Redesigning a helical minibinder against a pentapeptide repeat protein

The target, a pentapeptide repeat-containing protein from Gloeobacterales (possibly a single domain of it): MQQPLAFDVRAFAARFLAQPAPDRLRTLQQLGLSRYSLFLTQMALTPANIVVAARFLGNPDRVKFPDLRGVELAGLDLSGVNWIRGDLSSADLHHCKLIRADLLFVRFDRANLSGADLGGATLNETRWSGTLVDGCHFGTGHGLTAAQRYDLQARGGQFAKGDFANAQP

The starting design, a minibinder of 68 residues: GKEELRRAAEAAIRKHEAILEQAERSGEEDLAENTRSLLEQLRTILKRIESYTEADVAILEEFVASFA

The two are predicted to dock like this:
Amino acid sequence: MQQPLAFDVRAFAARFLAQPAPDRLRTLQQLGLSRYSLFLTQMALTPANIVVAARFLGNPDRVKFPDLRGVELAGLDLSGVNWIRGDLSSADLHHCKLIRADLLFVRFDRANLSGADLGGATLNETRWSGTLVDGCHFGTGHGLTAAQRYDLQARGGQFAKGDFANAQP
Amino acid sequence: GKEELRRAAEAAIRKHEAILEQAERSGEEDLAENTRSLLEQLRTILKRIESYTEADVAILEEFVASFA
């Protein structure tokens, strides 16, 4: 018997976020969501994060990409996270470590990445409209176009010295 | 190389156009929305393919292969 009546996915998400990481991981394994465990087991219990977690927990079989719009992950170490095709629009990621993260096709529109560390991340086809990047470390900026690098640097993004730092048309 | 990436992206587009058509006929709106998003990304690859470096191509070939 499926959940035939009103299933309160927000209540489920709140209970999930109240549990310690090993219990969350067990739930994610049962739901086929282990690929997202790095951030789902570290998310704080907040009203915004309940909304976000509900997107994964409500229809696990239909999760095709990380829909993290509005998520609050500030200060977390998420190095190596796979967010391919993720929507991080309006996310709070300030001071996150995203070292060597795979960010191919990620949207960061209006997200706060101030002070974040993206060293070694794969940044191909990322979107940065309205993104706060003051003090964000991009490393060499692998995958960014020259125009994107120039724009992010003008907004206070920091790049490692190298060929990109000195390239001029 | 870019020829291989182009062929793979074109094949993935054909497959997912069929998936989108079926999802729209059956009213599966979540599947349809995700499929439209993927198609936009695959078409972006084709639009920008001449501008990609060799390293970019390697990354994108792996991405496209996951949707074959």

The site lay mostly on the target's loops. I84, L104 and F105 offered a hydrophobic surface, accompanied by the positively charged R62, K64 and R85 and by T122, N124, E125 and H142. The binder met it mainly with its second and third helices. Every structure and effect reported here was computed, not measured. Each design was made from the current lead, initially the starting sequence, and compared with it.

The first design was N34E + Y52R + A55K. The binder's N34 had rested against the target's K64 and hydrogen bonded to R85, Y52 had hydrogen bonded to E125, and A55 had grazed H142. The calculation strongly disfavored the combination and gave no reliable complex. Replacing two hydrogen bonding residues may have been costly, but the three effects could not be separated.

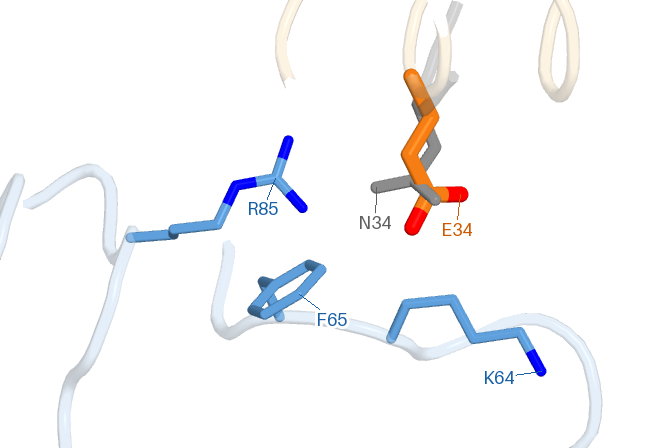
N34E beside the target's K64, F65 and R85, with the old side chain in gray, the new one in orange and target residues in blue. The close-ups each come from a single predicted structure, whose polar contacts are dashed; some don't hold up in repeat predictions, and the text doesn't count them.

L60F enlarged a third-helix leucine that had packed against the target's L104. This design was predicted to bind far more weakly, and no dependable placement emerged. A rigid ring may have been hard to accommodate in this version of the binder.

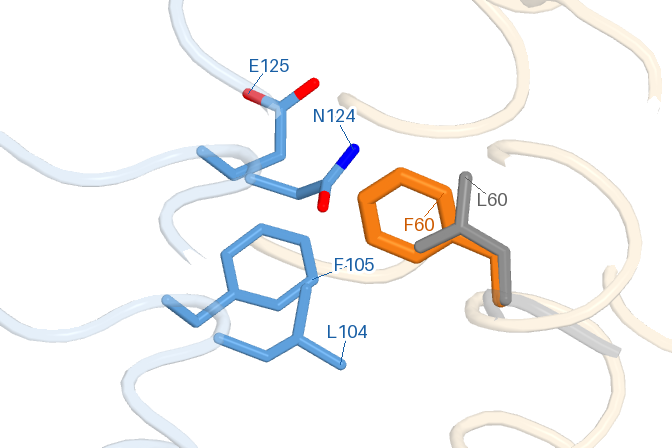
L60F laid onto the earlier design's pose, with the target's L104, F105, N124 and E125.

L38F put an aromatic ring on the second helix, where leucine had leaned on the target's R85. The prediction was essentially unchanged, and the lead stayed. F38 also lay against R85, and the binder's F67 picked up a contact with I84. Either hydrophobic side chain seemed able to cover the arginine.

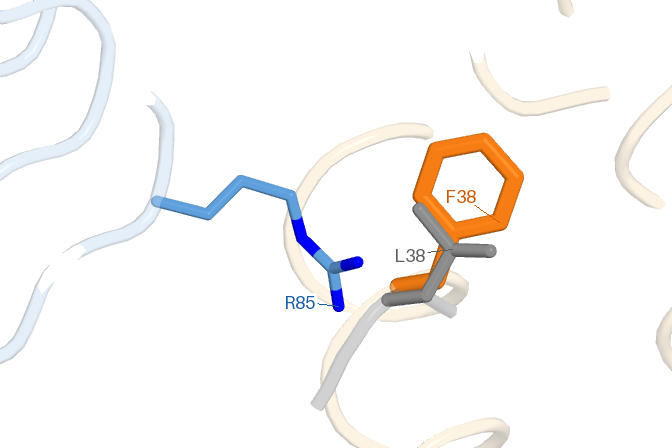
L38F next to the target's R85.

Next came S37F + L38W + D56T. The binder's S37 had only brushed the target's R85, L38 had packed against it, and D56 had hydrogen bonded to N124. The design underperformed badly in silico and had no trustworthy docked structure. Two large neighboring rings could have crowded R85, or threonine could have been a poor partner for N124.

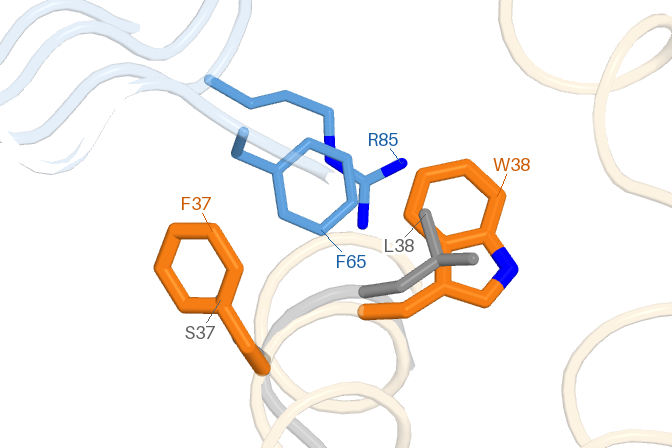
L38W and S37F with the target's F65 and R85.

R48K exchanged one positive side chain for another on the second helix, where arginine had packed against the target's E125 and formed a salt bridge with it. The result was expected to be a much weaker binder, with no convincing pose. Keeping the charge was not enough here, perhaps because this version of the interface relied on arginine's reach or its broader hydrogen bonding group.

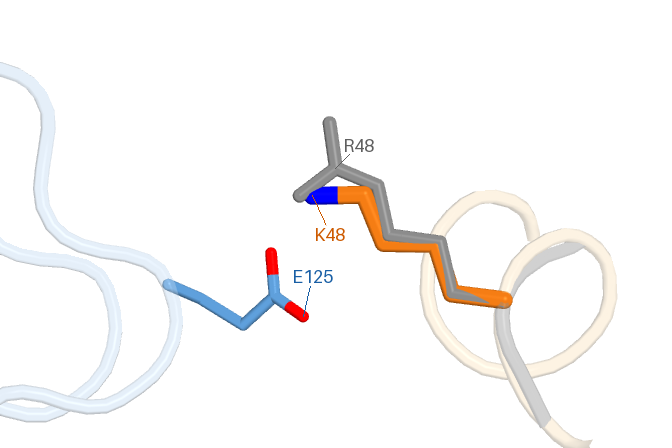
R48K laid onto the earlier design's pose, beside the target's E125.

L31A trimmed a second-helix leucine that had no consistent contact with the target. It was heavily disfavored by the calculation, which could not settle on a complex. The contacts did not explain this, although the leucine may have supported the binder's own fold.

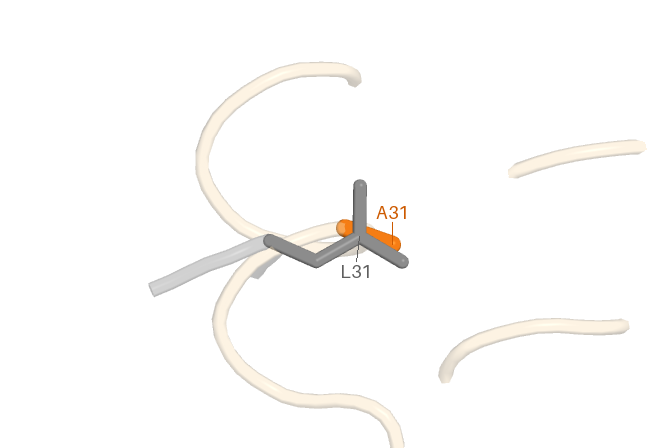
L31A, with no target residue near enough to be drawn.

R48H placed histidine at the binder position that had formed the salt bridge with the target's E125. Predicted binding fell sharply, and the binder's placement became uncertain. Histidine is shorter than arginine and mostly uncharged at neutral pH, so it was probably a poor partner for the glutamate.

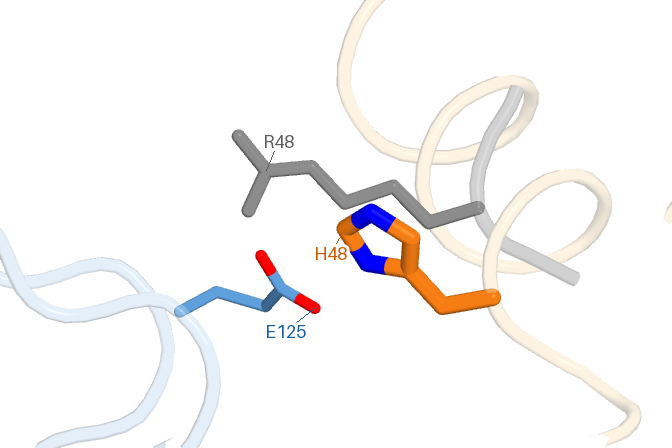
R48H near the target's E125.

I45Y + R48L + F63L altered both contacting helices. The binder's I45 had packed on the target's F105, R48 had paired with E125, and F63 had spread across I84, R85, L104 and F105. This design fared far worse in silico and yielded no credible pose. It removed a charge pair and reshaped the hydrophobic center at once, and either could have been responsible.

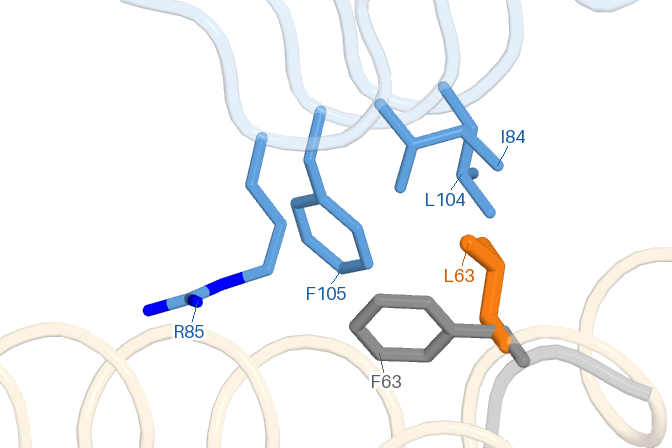
F63L laid onto the earlier design's pose, among the target's I84, R85, L104 and F105.

E40R reversed the charge of a second-helix residue that had made no lasting contact with the target. The design was predicted to bind much more weakly, again without a reliable complex. No lost contact accounted for this, though repulsion from the target's nearby R107 was one possibility. So many different substitutions had now unsettled the pose that the starting interface itself looked marginal.

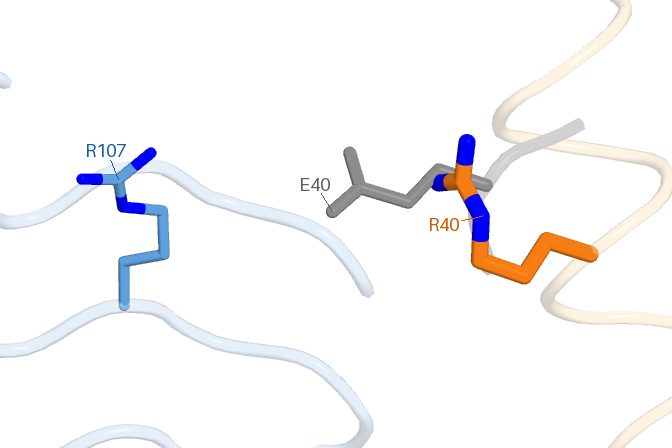
E40R and the target's R107.

The following design combined E28D + A55K + L60F. The binder's E28, in a loop, had had no regular partner on the target, A55 had skimmed H142, and L60 had packed on L104. The calculation favored the combination, and it became the current lead, carrying all three substitutions forward.

D28 formed a salt bridge with the target's R62, and F60 reached across L104, F105, N124 and E125. K55 still touched H142 only lightly, and the binder's Y52 lost its hydrogen bond to E125. The new charge pair and broader packing plausibly worked together, but no single substitution could take the credit. L60F alone had been strongly disfavored, so the ring's value apparently depended on its companions.

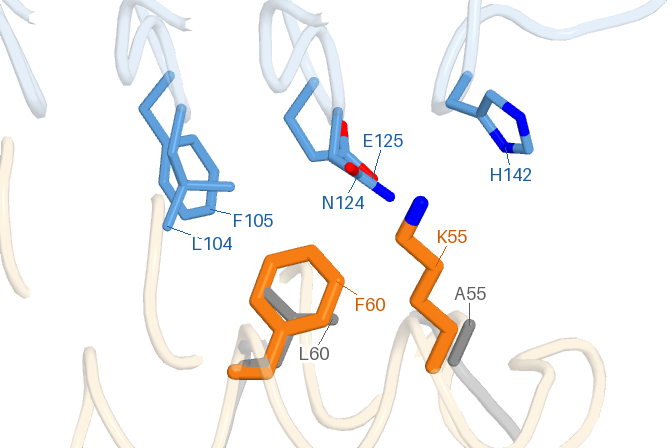
L60F and A55K with the target's L104, F105, N124, E125 and H142.

I45T introduced a smaller, polar side chain where the binder's isoleucine had packed against the target's F105. It was expected to be a far weaker binder than the new lead. T45 hardly reached F105, and a new backbone hydrogen bond between the binder's N34 and the target's R85 did not compensate. The exposed ring of F105 probably needed a substantial nonpolar neighbor.

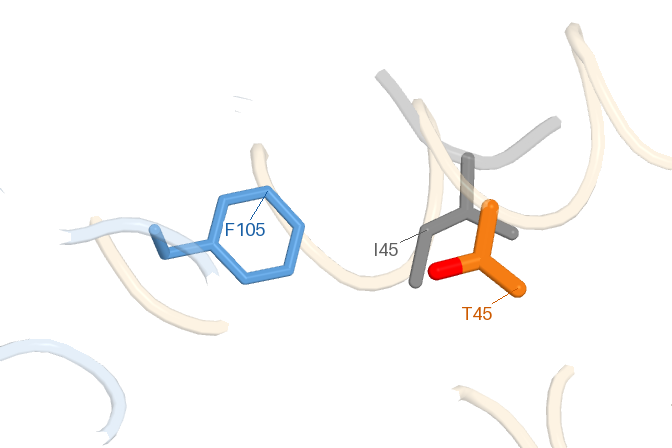
I45T beside the target's F105.

I59A shortened a third-helix residue that lay against the target's L104 and T122 in the current lead. It underperformed in silico, though less severely than I45T. Alanine kept only a faint contact with L104 and none with T122, suggesting that isoleucine's bulk had filled useful space.

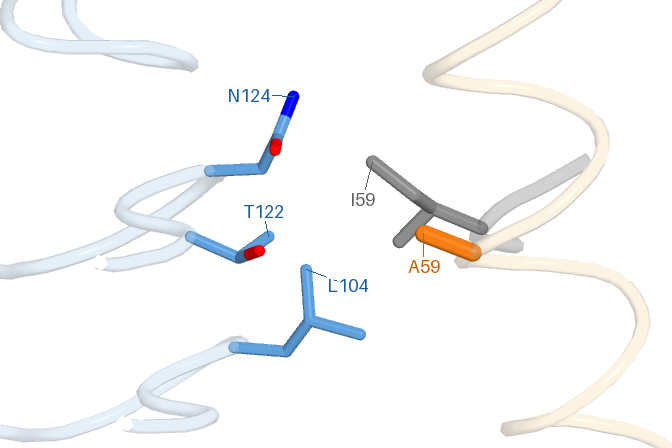
I59A with the target's L104, T122 and N124.

S37Y + L38Y + R48N changed the second helix, where S37 had grazed the target's R85, L38 had packed on it, and R48 had formed the salt bridge with E125. The design was predicted to bind more weakly and was set aside.

It nevertheless made new contacts. Y37 packed against the target's F65, R85 and R107 and hydrogen bonded to the R85 backbone, while Y38 stayed on R85. The binder's E40 gained salt bridges with R107 and R127, and its T44 met F105. However, N48 offered E125 only a hydrogen bond, and the binder's I59 lost T122. Those losses may have outweighed the gains, although none of the substitutions was tested alone.

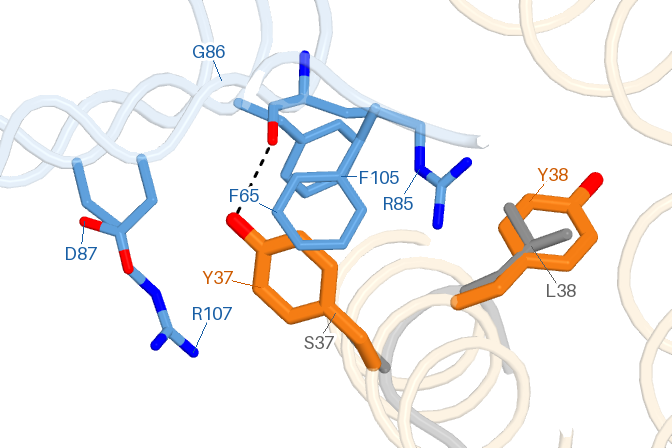
S37Y and L38Y near the target's F65, R85, F105 and R107.

F60E put a carboxylate in place of the binder ring that had covered the target's L104, F105, N124 and E125. The calculation disfavored it by a wide margin and found no dependable pose. Glutamate would have given up the aromatic packing while bringing a negative charge close to both hydrophobic residues and E125.

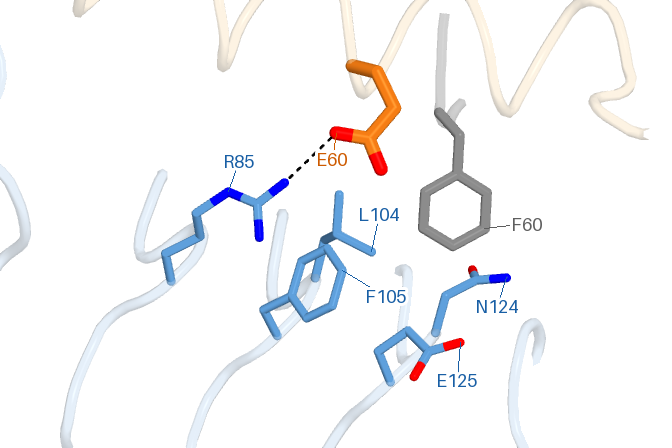
F60E among the target's R85, L104, F105, N124 and E125.

R48K was then tried on the lead containing D28, K55 and F60, in which arginine still packed against the target's E125 and paired with its charge. This time it outperformed the lead in silico and was carried forward. K48 kept both the packing and the salt bridge, so the contacts did not explain the gain. With F60 now also against E125, the slimmer lysine may have fitted better. The same substitution had been strongly disfavored in the starting design, showing how much a predicted effect could depend on the surrounding sequence.

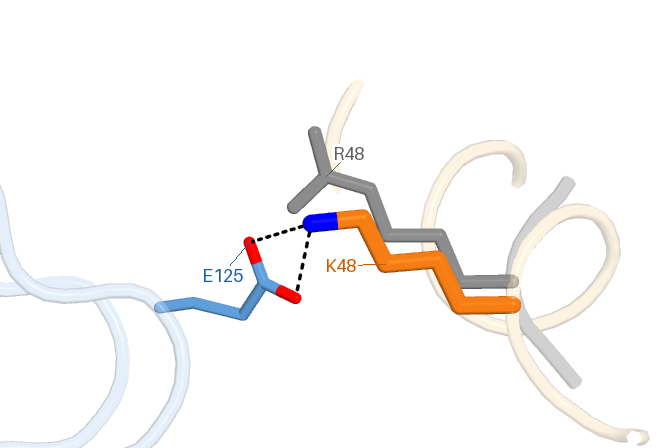
R48K beside the target's E125.

T44I made a second-helix position more hydrophobic, where threonine had only just reached the target's E125. Predicted binding stayed about level, and the substitution was not kept. I44 did pack against E125, but extra nonpolar contact with a charged residue seemed to offer little.

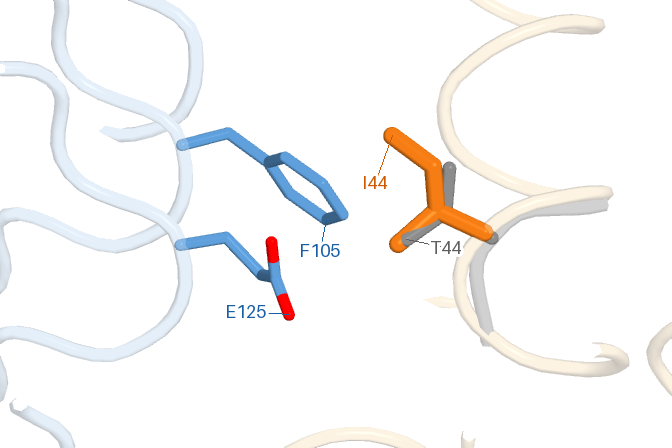
T44I with the target's F105 and E125.

E54D shortened an acidic third-helix residue that had no persistent contact with the target. The calculation showed no real preference, leaving the lead in place. D54 also stayed clear of the target, as might be expected for a conservative change outside the interface.

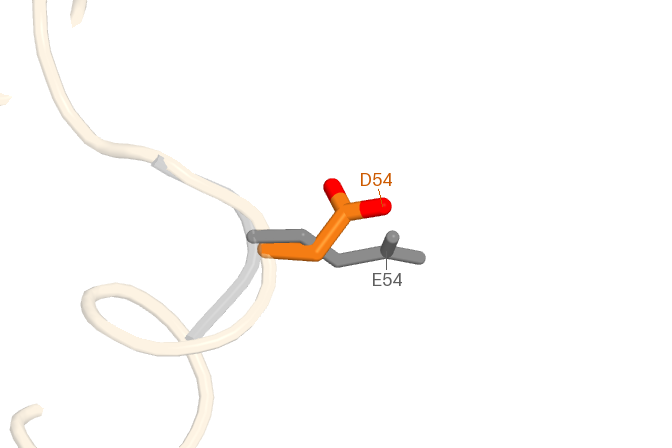
E54D, with no target residue close enough to be shown.

D56E lengthened a third-helix side chain that hydrogen bonded to the target's N124 and H142 in the current lead. It performed about as well in silico and was not adopted. E56 kept the bond to N124 but lost the one to H142, which suggested that the histidine bond contributed little.

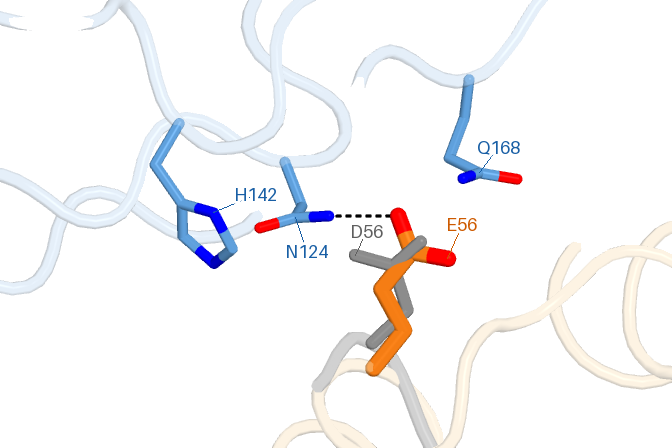
D56E near the target's N124, H142 and Q168.

F67D replaced a ring near the binder's C-terminus, which had packed on the target's R85, with a small acidic side chain. This design was predicted to bind more tightly and became the current lead. D67 lay against the target's I84 instead, with no salt bridge to explain the gain. A negative charge may have suited the generally positive neighborhood, or the helix end may have sat more easily without the ring.

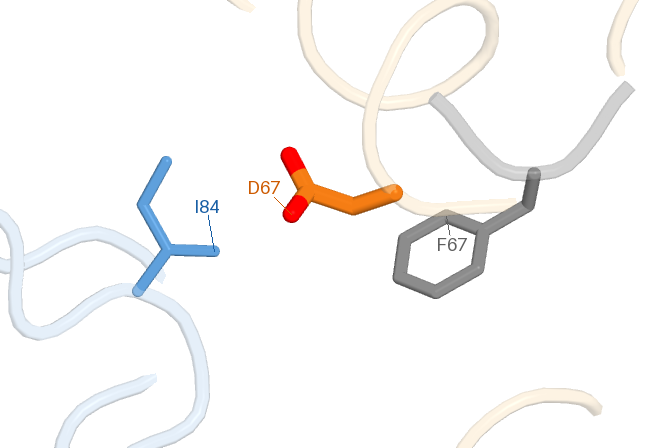
F67D beside the target's I84, with the old binder laid onto the new pose.

That design was the best overall. It carried E28D + R48K + A55K + L60F + F67D, had a confidently modelled interface, and was expected to be a far stronger binder than the starting design.

Its sequence: GKEELRRAAEAAIRKHEAILEQAERSGDEDLAENTRSLLEQLRTILKKIESYTEKDVAIFEEFVASDA

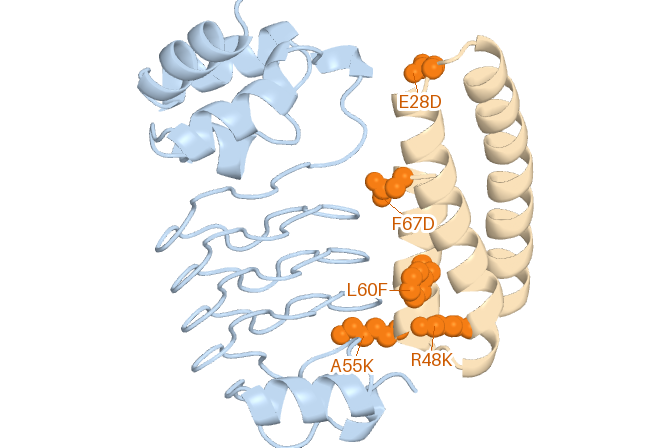
The whole final complex, with the target in pale blue, the binder in pale orange and the side chains that differ from the start as orange spheres.

Taken together, the predictions favored a well-filled hydrophobic center over the target's I84, L104 and F105. The binder supplied it with isoleucines at 45 and 59 and phenylalanines at 60 and 63, although F60 was favored only alongside D28 and K55, and F63 was never changed alone. N34, L38 and Q41 of the binder lay around the target's R85, with leucine and phenylalanine about equally acceptable at 38.

Around that center, the predictions favored matching charges and polar partners. The best design had D28 against the target's R62, a long positive side chain at 48 against E125, and D56 bonded to N124, where glutamate served about as well. Lysine was preferred at 48 only in the later background. The binder's K55 rested on the target's H142, and aspartate was preferred to phenylalanine at 67.

The calculations argued against shrinking the binder's I45 or I59, placing an acid at 60, or giving up the positive charge at 48. L31A and E40R, both tested only in the starting design, were strongly disfavored despite altering no steady contact. Added contacts, whether from tyrosine at 37 or isoleucine at 44, were not in themselves enough to improve predicted binding.